# Reading a minibinder's interface with an archaeal regulator

The target is an archaeal transcriptional regulator of the CopG/Arc/MetJ family, or possibly one domain of it. The site spans several helices and their adjoining loops, and the binder is a 68-residue miniprotein.

Target sequence: MSRTTATIPDDLTDLMEGAVDAGVFENKSDAIRHVLREYFEEHPNERVAAAIALYERGDVTLGTAARLADCNRFEMRDRLREEGVELRLGPEDMADARDEIETARNLE

Starting binder: SYDREFEIDIESKELFLRARDALAREFAEVPEPPYEAASDDKGRYAVVLDTDSPYALRAFEIVREILQ

The two are predicted to dock like this:
């Protein structure tokens, strides 16, 4: 759960408040969540584009990016490669992977 | 900072299923298992380890033993 702020034109604010008063939404926050959810459900290409941007920034793991894009990790991996984004999958060698896990735990 | 997950690609469906089943048995009582078993309909398989988990090394050793 996070907070964000936005400046919204008066006519849209009036519509949102009217919709809440009419019982279309429970409150303003419910209205905003509903509209955002519907947008990404109806716009899969924009959903994937957003997930790619988050992954490229380092904000999310591949697994999280795939969930945000509503696809499996292999499909997300394919799409990231098509976009030229470098994947962060960890070491390819099992011996190196063990050493990195032990190093990370000991530093914490 | 880097990702806190390691992806172990597994080419063999049979080895993947054995790794998945062994991990499920070992961590059946763990609320946050240290792994995710992933597959698709194109014959791609992977075990993904959560390196932040206190169980990560144990999960890794299970997979390593099956794959050797």
């Amino acid at each position: 759960m996070s907070r964000t702020t936005a400046t919204i034109p008066d006519d849209l604010t009036d519509l949102m408040e009217g919709a809440v008063d009419a019982g279309v939404f429970e409150n303003k926050s419910d209205a905003i969540r509903h509209v955002l959810r519907e947008y990404f459900e109806e716009h899969p290409n924009e959903r994937v584009a957003a997930a790619i941007a988050l992954y490229e920034r380092g904000d999310v793991t591949l697994g999280t990016a795939a969930r945000l894009a509503d696809c499996n990790r292999f499909e997300m991996r394919d799409r990231l490669r098509e976009e030229g984004v470098e994947l962060r999958l960890g070491p390819e060698d099992m011996a190196d992977a063990r050493d990195e896990i032990e190093t990370a735990r000991n530093l914490e | 900072s880097y990702d806190r997950e390691f992806e172990i690609d597994i080419e063999s469906k049979e080895l993947f299923l054995r790794a998945r089943d062994a991990l499920a048995r070992e961590f059946a009582e763990v609320p946050e298992p240290p792994y995710e078993a992933a597959s698709d309909d194109k014959g791609r398989y992977a075990v993904v380890l959560d390196t932040d988990s206190p169980y990560a090394l144990r999960a890794f050793e299970i997979v390593r033993e099956i794959l050797q």

Every structure and outcome here is a computational prediction, and none comes from an assay. Mutations are always in the binder, and each mutant is compared with the working design, the best so far.

## 1. Glu14→Ala

Problem: Glu14, in the first helix, has no lasting contact with the target. What would you expect from Glu14→Ala?

Solution: Expect roughly unchanged predicted binding. Alanine makes no steady contact either, so the position probably matters little to the interface. We keep Glu14.

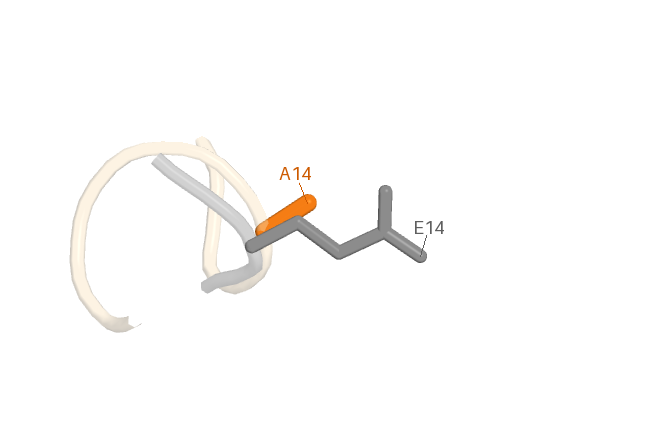
Glu14→Ala, with no target residue near enough to draw; close-ups show old side chains in gray, new ones in orange and target residues in blue. The close-ups each come from a single predicted structure, whose polar contacts are dashed; the discussion ignores those that don't recur across predictions.

## 2. Glu5→Leu

Problem: Glu5, on the first strand, rests against the target's Thr61 and forms a salt bridge with its Arg73. Is Glu5→Leu an upgrade?

Solution: No, a large predicted downgrade, with no reliable placement of the binder. Leucine cannot pair with arginine, which suggests that the salt bridge matters. Glu5 stays.

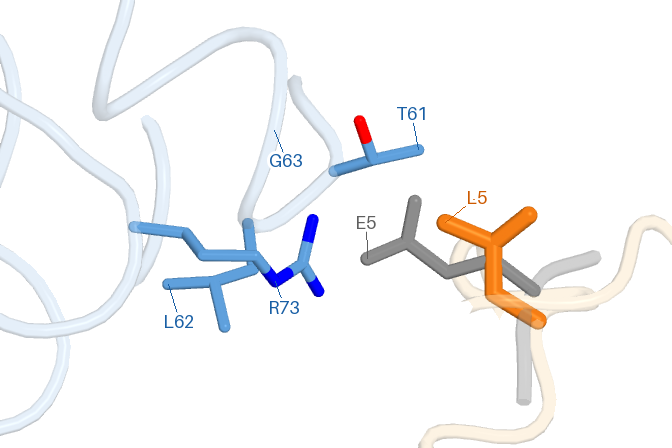
Glu5→Leu beside the target's Thr61, Leu62 and Arg73.

## 3. Asp50→Tyr

Problem: Asp50, on the third strand, makes no steady target contact. Would ordering Asp50→Tyr give us a better binder?

Solution: Yes, a better binder by prediction, and it becomes the working design. Tyr50 has no steady contact either, so the effect is presumably indirect. Binder Arg4 now pairs with target Glu100, Glu5 hydrogen-bonds to the backbone of target Leu62, and Phe6 reaches target Asp93. Binder Asp3 loses its salt bridge to target Arg88.

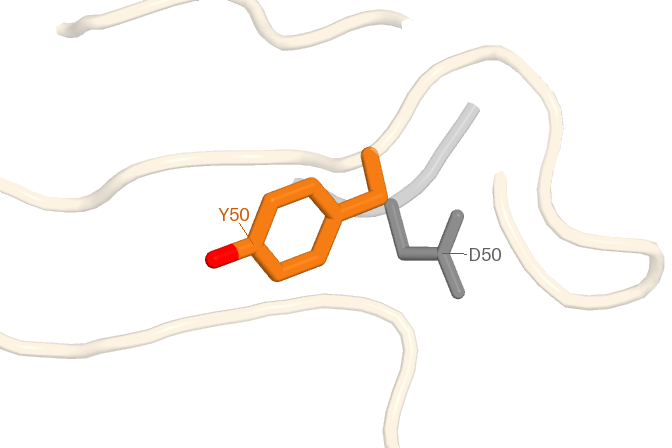
Asp50→Tyr, with no target residue near enough to draw.

## 4. Glu7→Gln/Glu61→Asp

Problem: Glu7, on the first strand, bridges the target's Arg73 and Arg77 and meets its Leu89 through packing and a backbone hydrogen bond. Glu61, in the second helix, pairs with target Arg98. True or false: Glu7→Gln/Glu61→Asp strengthens binding.

Solution: False; predicted binding gets weaker, and we keep neither. Asp61 preserves its salt bridge, while Gln7 has only a hydrogen bond to target Arg73. The lost charge at position 7 is the likelier cause, though it is not isolated.

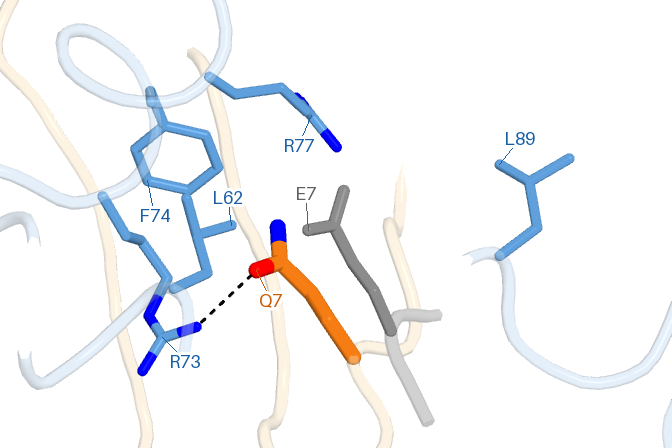
Glu7→Gln among the target's Arg73, Arg77 and Leu89.

## 5. Asp3→Lys

Problem: Asp3, in the opening loop, now only grazes the target's Thr61. What would you expect from Asp3→Lys?

Solution: Expect stronger binding, as modelled; Lys3 joins the working design. It brushes the target's Asp59 and Thr61, and a positive charge may suit that acidic neighbor. Binder Glu5 also settles against target Leu62, and binder Glu36 gains a salt bridge with target Arg67.

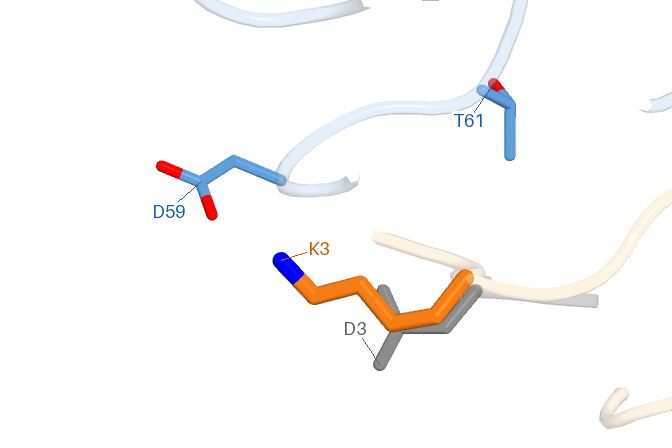
Asp3→Lys near the target's Asp59 and Thr61.

## 6. Phe6→Tyr

Problem: Phe6, on the first strand, lies against the target's Pro91, Asp93, Met94 and Ala97. Is Phe6→Tyr an upgrade?

Solution: No, more of a predicted sidegrade, so Phe6 stays. Tyrosine meets the target's Gly90, Pro91 and Ala97, apparently trading one set of ring contacts for a comparable one.

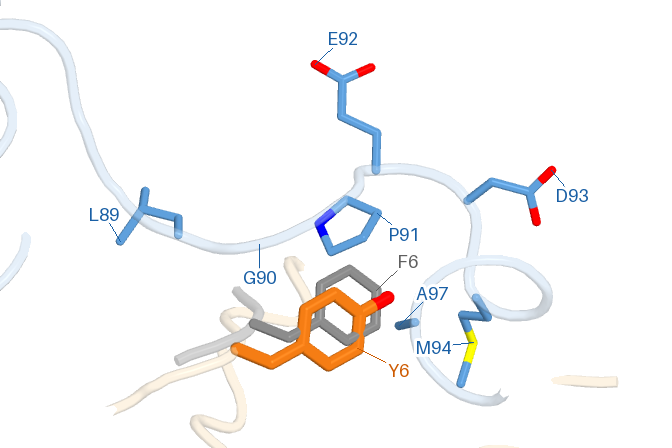
Phe6→Tyr beside the target's Gly90, Pro91, Asp93, Met94 and Ala97.

## 7. Arg44→Tyr

Problem: Arg44, on the third strand, leans on the target's Phe74 and pairs with its Asp78, but sits near the like charge of its Arg77. Would ordering Arg44→Tyr give us a better binder?

Solution: No, a worse binder by prediction, so Arg44 stays. Tyrosine still touches Phe74 but cannot form the salt bridge, which seems to be worth more than relief from the repulsion.

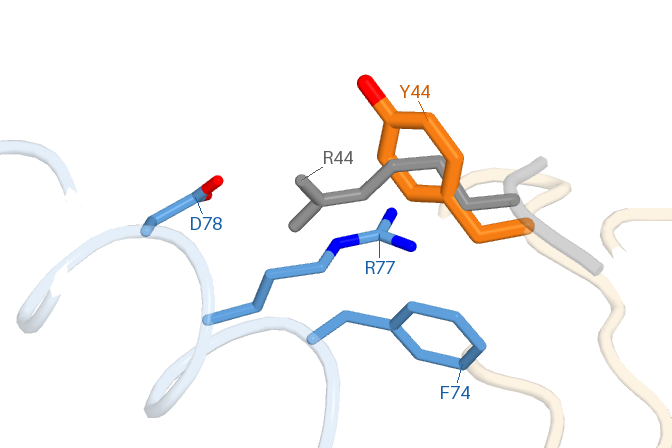
Arg44→Tyr facing the target's Phe74, Arg77 and Asp78.

## 8. Arg44→Tyr/Arg64→Lys

Problem: Arg44 contacts the target's Phe74 and Asp78, while Arg64, in the second helix, rests on its Met94. True or false: Arg44→Tyr/Arg64→Lys strengthens binding.

Solution: False; modelled binding gets weaker, and both are dropped. Tyr44 again lacks the salt bridge, and Lys64 only skims Met94. Since Tyr44 alone is a setback, it could account for this one.

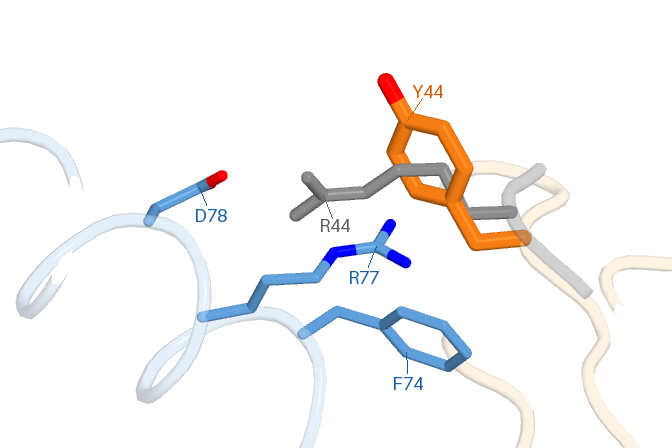
Arg44→Tyr in the double mutant, with the target's Phe74, Arg77 and Asp78.

## 9. Glu5→Gln/Phe60→Lys

Problem: Glu5 engages the target's Thr61, Leu62 and Arg73. Phe60, in the second helix, covers the target's Met94, Ala97, Arg98 and Ile101. What would you expect from Glu5→Gln/Phe60→Lys?

Solution: Expect much weaker predicted binding; neither is kept. Gln5 reduces the Arg73 salt bridge to a hydrogen bond and lets go of Leu62. Lys60 loses Ile101 and puts a positive charge on a largely nonpolar patch beside Arg98. Either could be responsible.

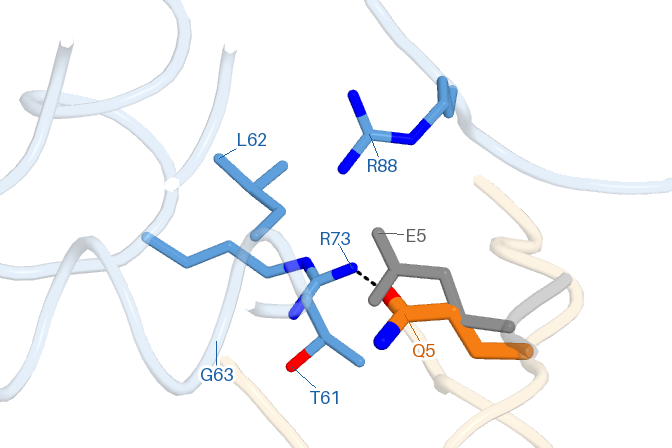
Glu5→Gln near the target's Thr61, Leu62 and Arg73.

## 10. Lys3→Arg/Val48→Lys

Problem: Lys3 lightly touches the target's Asp59 and Thr61, and Val48, on the third strand, sits against its Arg73. Is Lys3→Arg/Val48→Lys an upgrade?

Solution: No, a steep predicted downgrade, with no dependable model of the complex. Arg3 preserves a charge, whereas Lys48 would bring a new positive charge up to Arg73. That makes Lys48 the stronger suspect, without proving it. We keep neither.

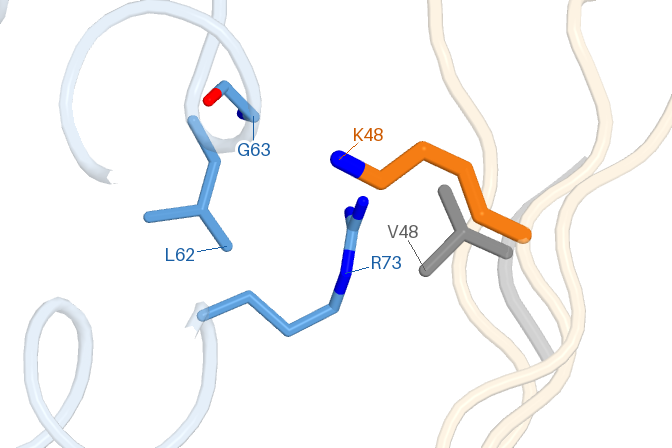
Val48→Lys beside the target's Leu62, Gly63 and Arg73.

## 11. Glu7→Gly/Glu36→Gln

Problem: Glu7 holds the target's Arg73, Arg77 and Leu89, and Glu36, on the second strand, pairs with its Arg67. Would ordering Glu7→Gly/Glu36→Gln give us a better binder?

Solution: No, a far worse one by prediction, and its position on the target is uncertain. Both mutations remove an acid facing arginine, and glycine may also loosen the strand. We cannot divide the blame, and both are discarded.

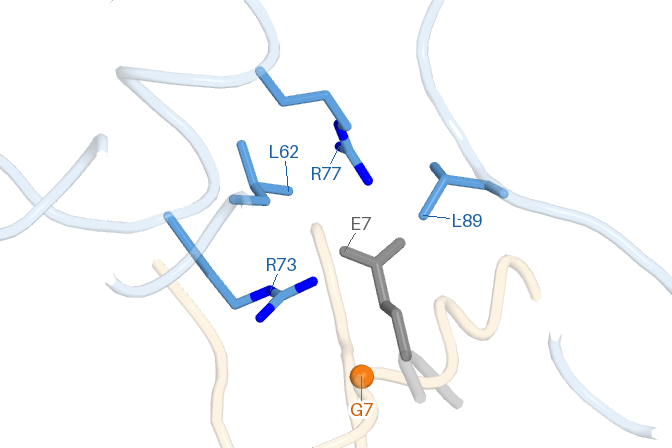
Glu7→Gly with the target's Arg73, Arg77 and Leu89.

## 12. Arg64→Lys

Problem: Arg64 lies against the target's Met94. True or false: Arg64→Lys alone strengthens binding.

Solution: False; predicted binding is essentially unchanged, so Arg64 stays. Lysine keeps the Met94 contact, though its charge lies near target Arg98. Either long side chain seems to serve, which further implicates Tyr44 in mutant 8.

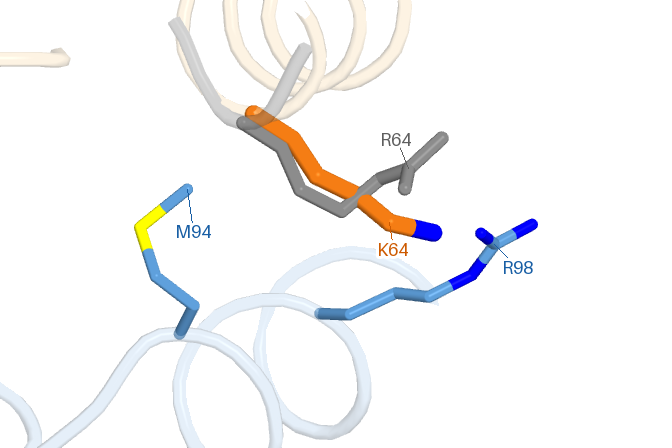
Arg64→Lys next to the target's Met94 and Arg98.

## 13. Glu7→Tyr/Glu61→Gln

Problem: Glu7 forms salt bridges with the target's Arg73 and Arg77, and Glu61 with its Arg98. What would you expect from Glu7→Tyr/Glu61→Gln?

Solution: Expect much weaker binding in the model; we keep both glutamates. Tyr7 retains the backbone bond to target Leu89, touches Leu62 and hydrogen-bonds to Arg73, while Gln61 has no steady partner. The added packing apparently cannot repay the charge pairs lost at the two positions.

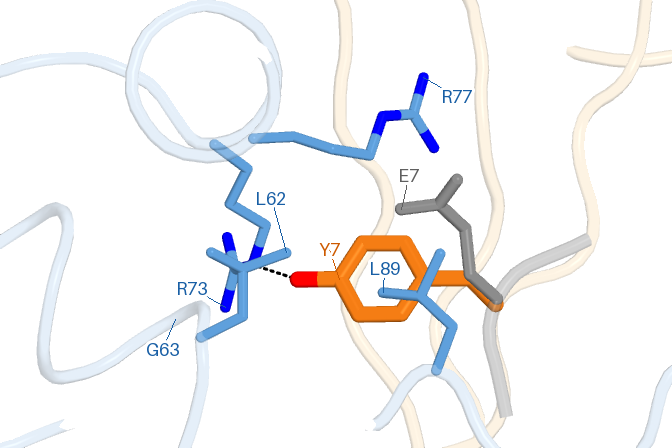
Glu7→Tyr among the target's Leu62, Arg73, Arg77 and Leu89.

## 14. Glu7→Pro/Asp40→Asn

Problem: Besides its salt bridges, Glu7 bonds backbone to backbone with the target's Leu89. Asp40, on the second strand, touches target Phe74. Is Glu7→Pro/Asp40→Asn an upgrade?

Solution: No, a large predicted downgrade, with no trustworthy binding arrangement. Proline lacks both the charge and a backbone NH, so it probably disrupts this strand's grip, although Asn40 may contribute. Neither is kept.

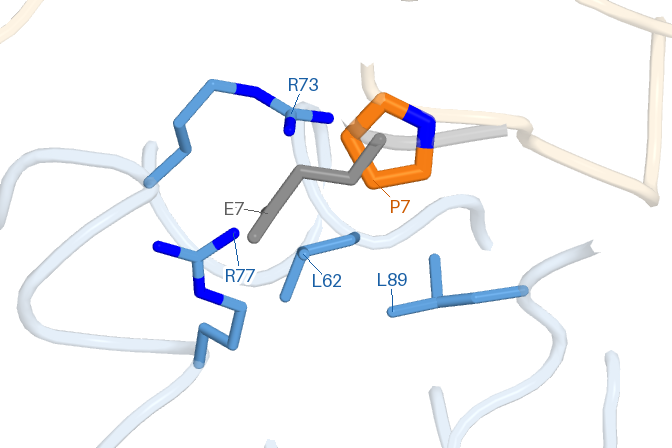
Glu7→Pro beside the target's Arg73, Arg77 and Leu89.

## 15. Lys3→Asn

Problem: Lys3 sits at the interface's edge, just reaching the target's Asp59 and Thr61. Would ordering Lys3→Asn give us a better binder?

Solution: No, a worse binder as computed, so Lys3 stays. Asparagine grazes only Thr61, and binder Glu5 loses its packing against target Leu62. Lysine outdoes both aspartate and asparagine here, consistent with a benefit from positive charge or longer reach.

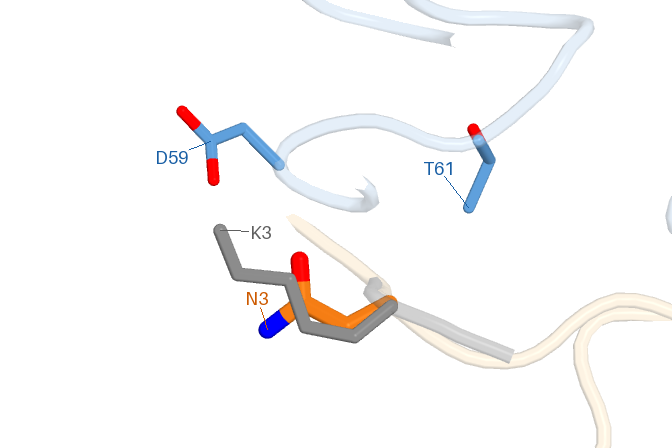
Lys3→Asn near the target's Asp59 and Thr61.

## 16. Tyr45→Arg

Problem: Tyr45, on the third strand, makes only glancing contact with the target's Phe74. True or false: Tyr45→Arg strengthens binding.

Solution: False; predicted binding gets much weaker, and Tyr45 stays. Arginine touches Phe74 just as lightly, so the local contacts do not explain this. Binder Glu36 and Ser39 lose their links to target Arg67 and Asn72, respectively; perhaps tyrosine supports the binder's own sheet.

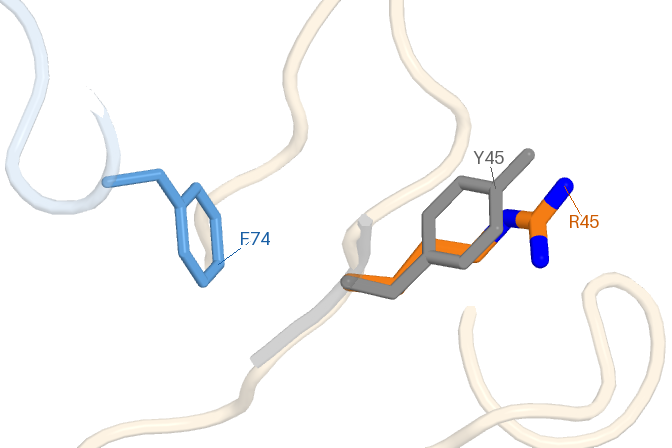
Tyr45→Arg near the target's Phe74.

## 17. Phe6→Tyr/Phe60→Leu

Problem: Phe6 meets the target's Pro91, Asp93, Met94 and Ala97, and Phe60 its Met94, Ala97, Arg98 and Ile101. What would you expect from Phe6→Tyr/Phe60→Leu?

Solution: Expect stronger predicted binding; both enter the working design. Tyr6 keeps the ring's contacts and adds a hydrogen bond to the backbone of target Met94. Leu60 gives up Ile101, but binder Leu57 takes it up, and binder Val63 reaches Met94. Tyr6 alone changes little, so the smaller leucine may let it seat better, or may help independently.

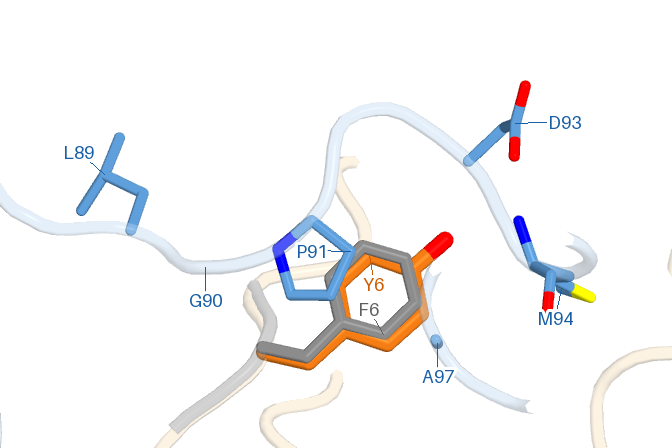
Phe6→Tyr in the double mutant, with the target's Pro91, Asp93, Met94 and Ala97.

## What the target wants

The best design overall is mutant 17, carrying Asp3→Lys/Phe6→Tyr/Asp50→Tyr/Phe60→Leu. It is predicted to bind far better than the start, with a confidently modelled interface.

Final binder: SYKREYEIDIESKELFLRARDALAREFAEVPEPPYEAASDDKGRYAVVLYTDSPYALRALEIVREILQ

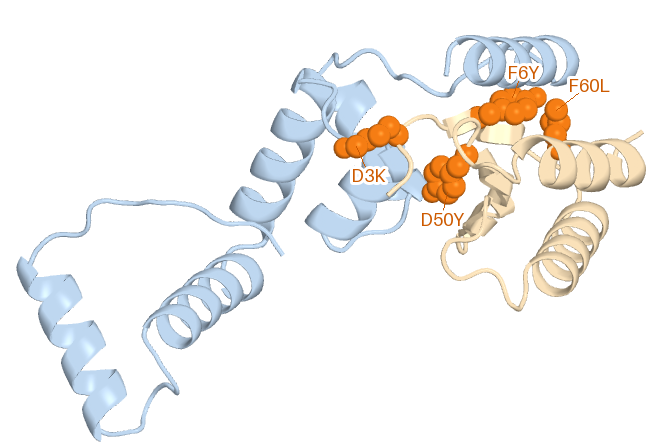
The final complex, with the target in pale blue, the binder in pale orange and side chains that differ from the start as orange spheres.

The predictions favor an acidic first strand: binder Glu5 and Glu7 face target Arg73, Glu7 and Asp9 face Arg77, and position 7 bonds to the Leu89 backbone. They also favor keeping binder Arg44 opposite target Asp78 and, less certainly, Glu61 opposite Arg98.

Over the target's Met94, Ala97 and Ile101, they favor nonpolar cover from an aromatic ring at binder position 6 and from Leu57 and Leu60, with Tyr6/Leu60 the best pairing tried. Lys3, Tyr45 and Tyr50 are preferred despite little or no direct contact.

The predictions argue against removing the acid at binder position 5, replacing Arg44 with tyrosine, or putting arginine at 45. On evidence from double mutants only, they also discourage replacing Glu7 or placing lysine at 48 or 60, where it would face the target's arginines.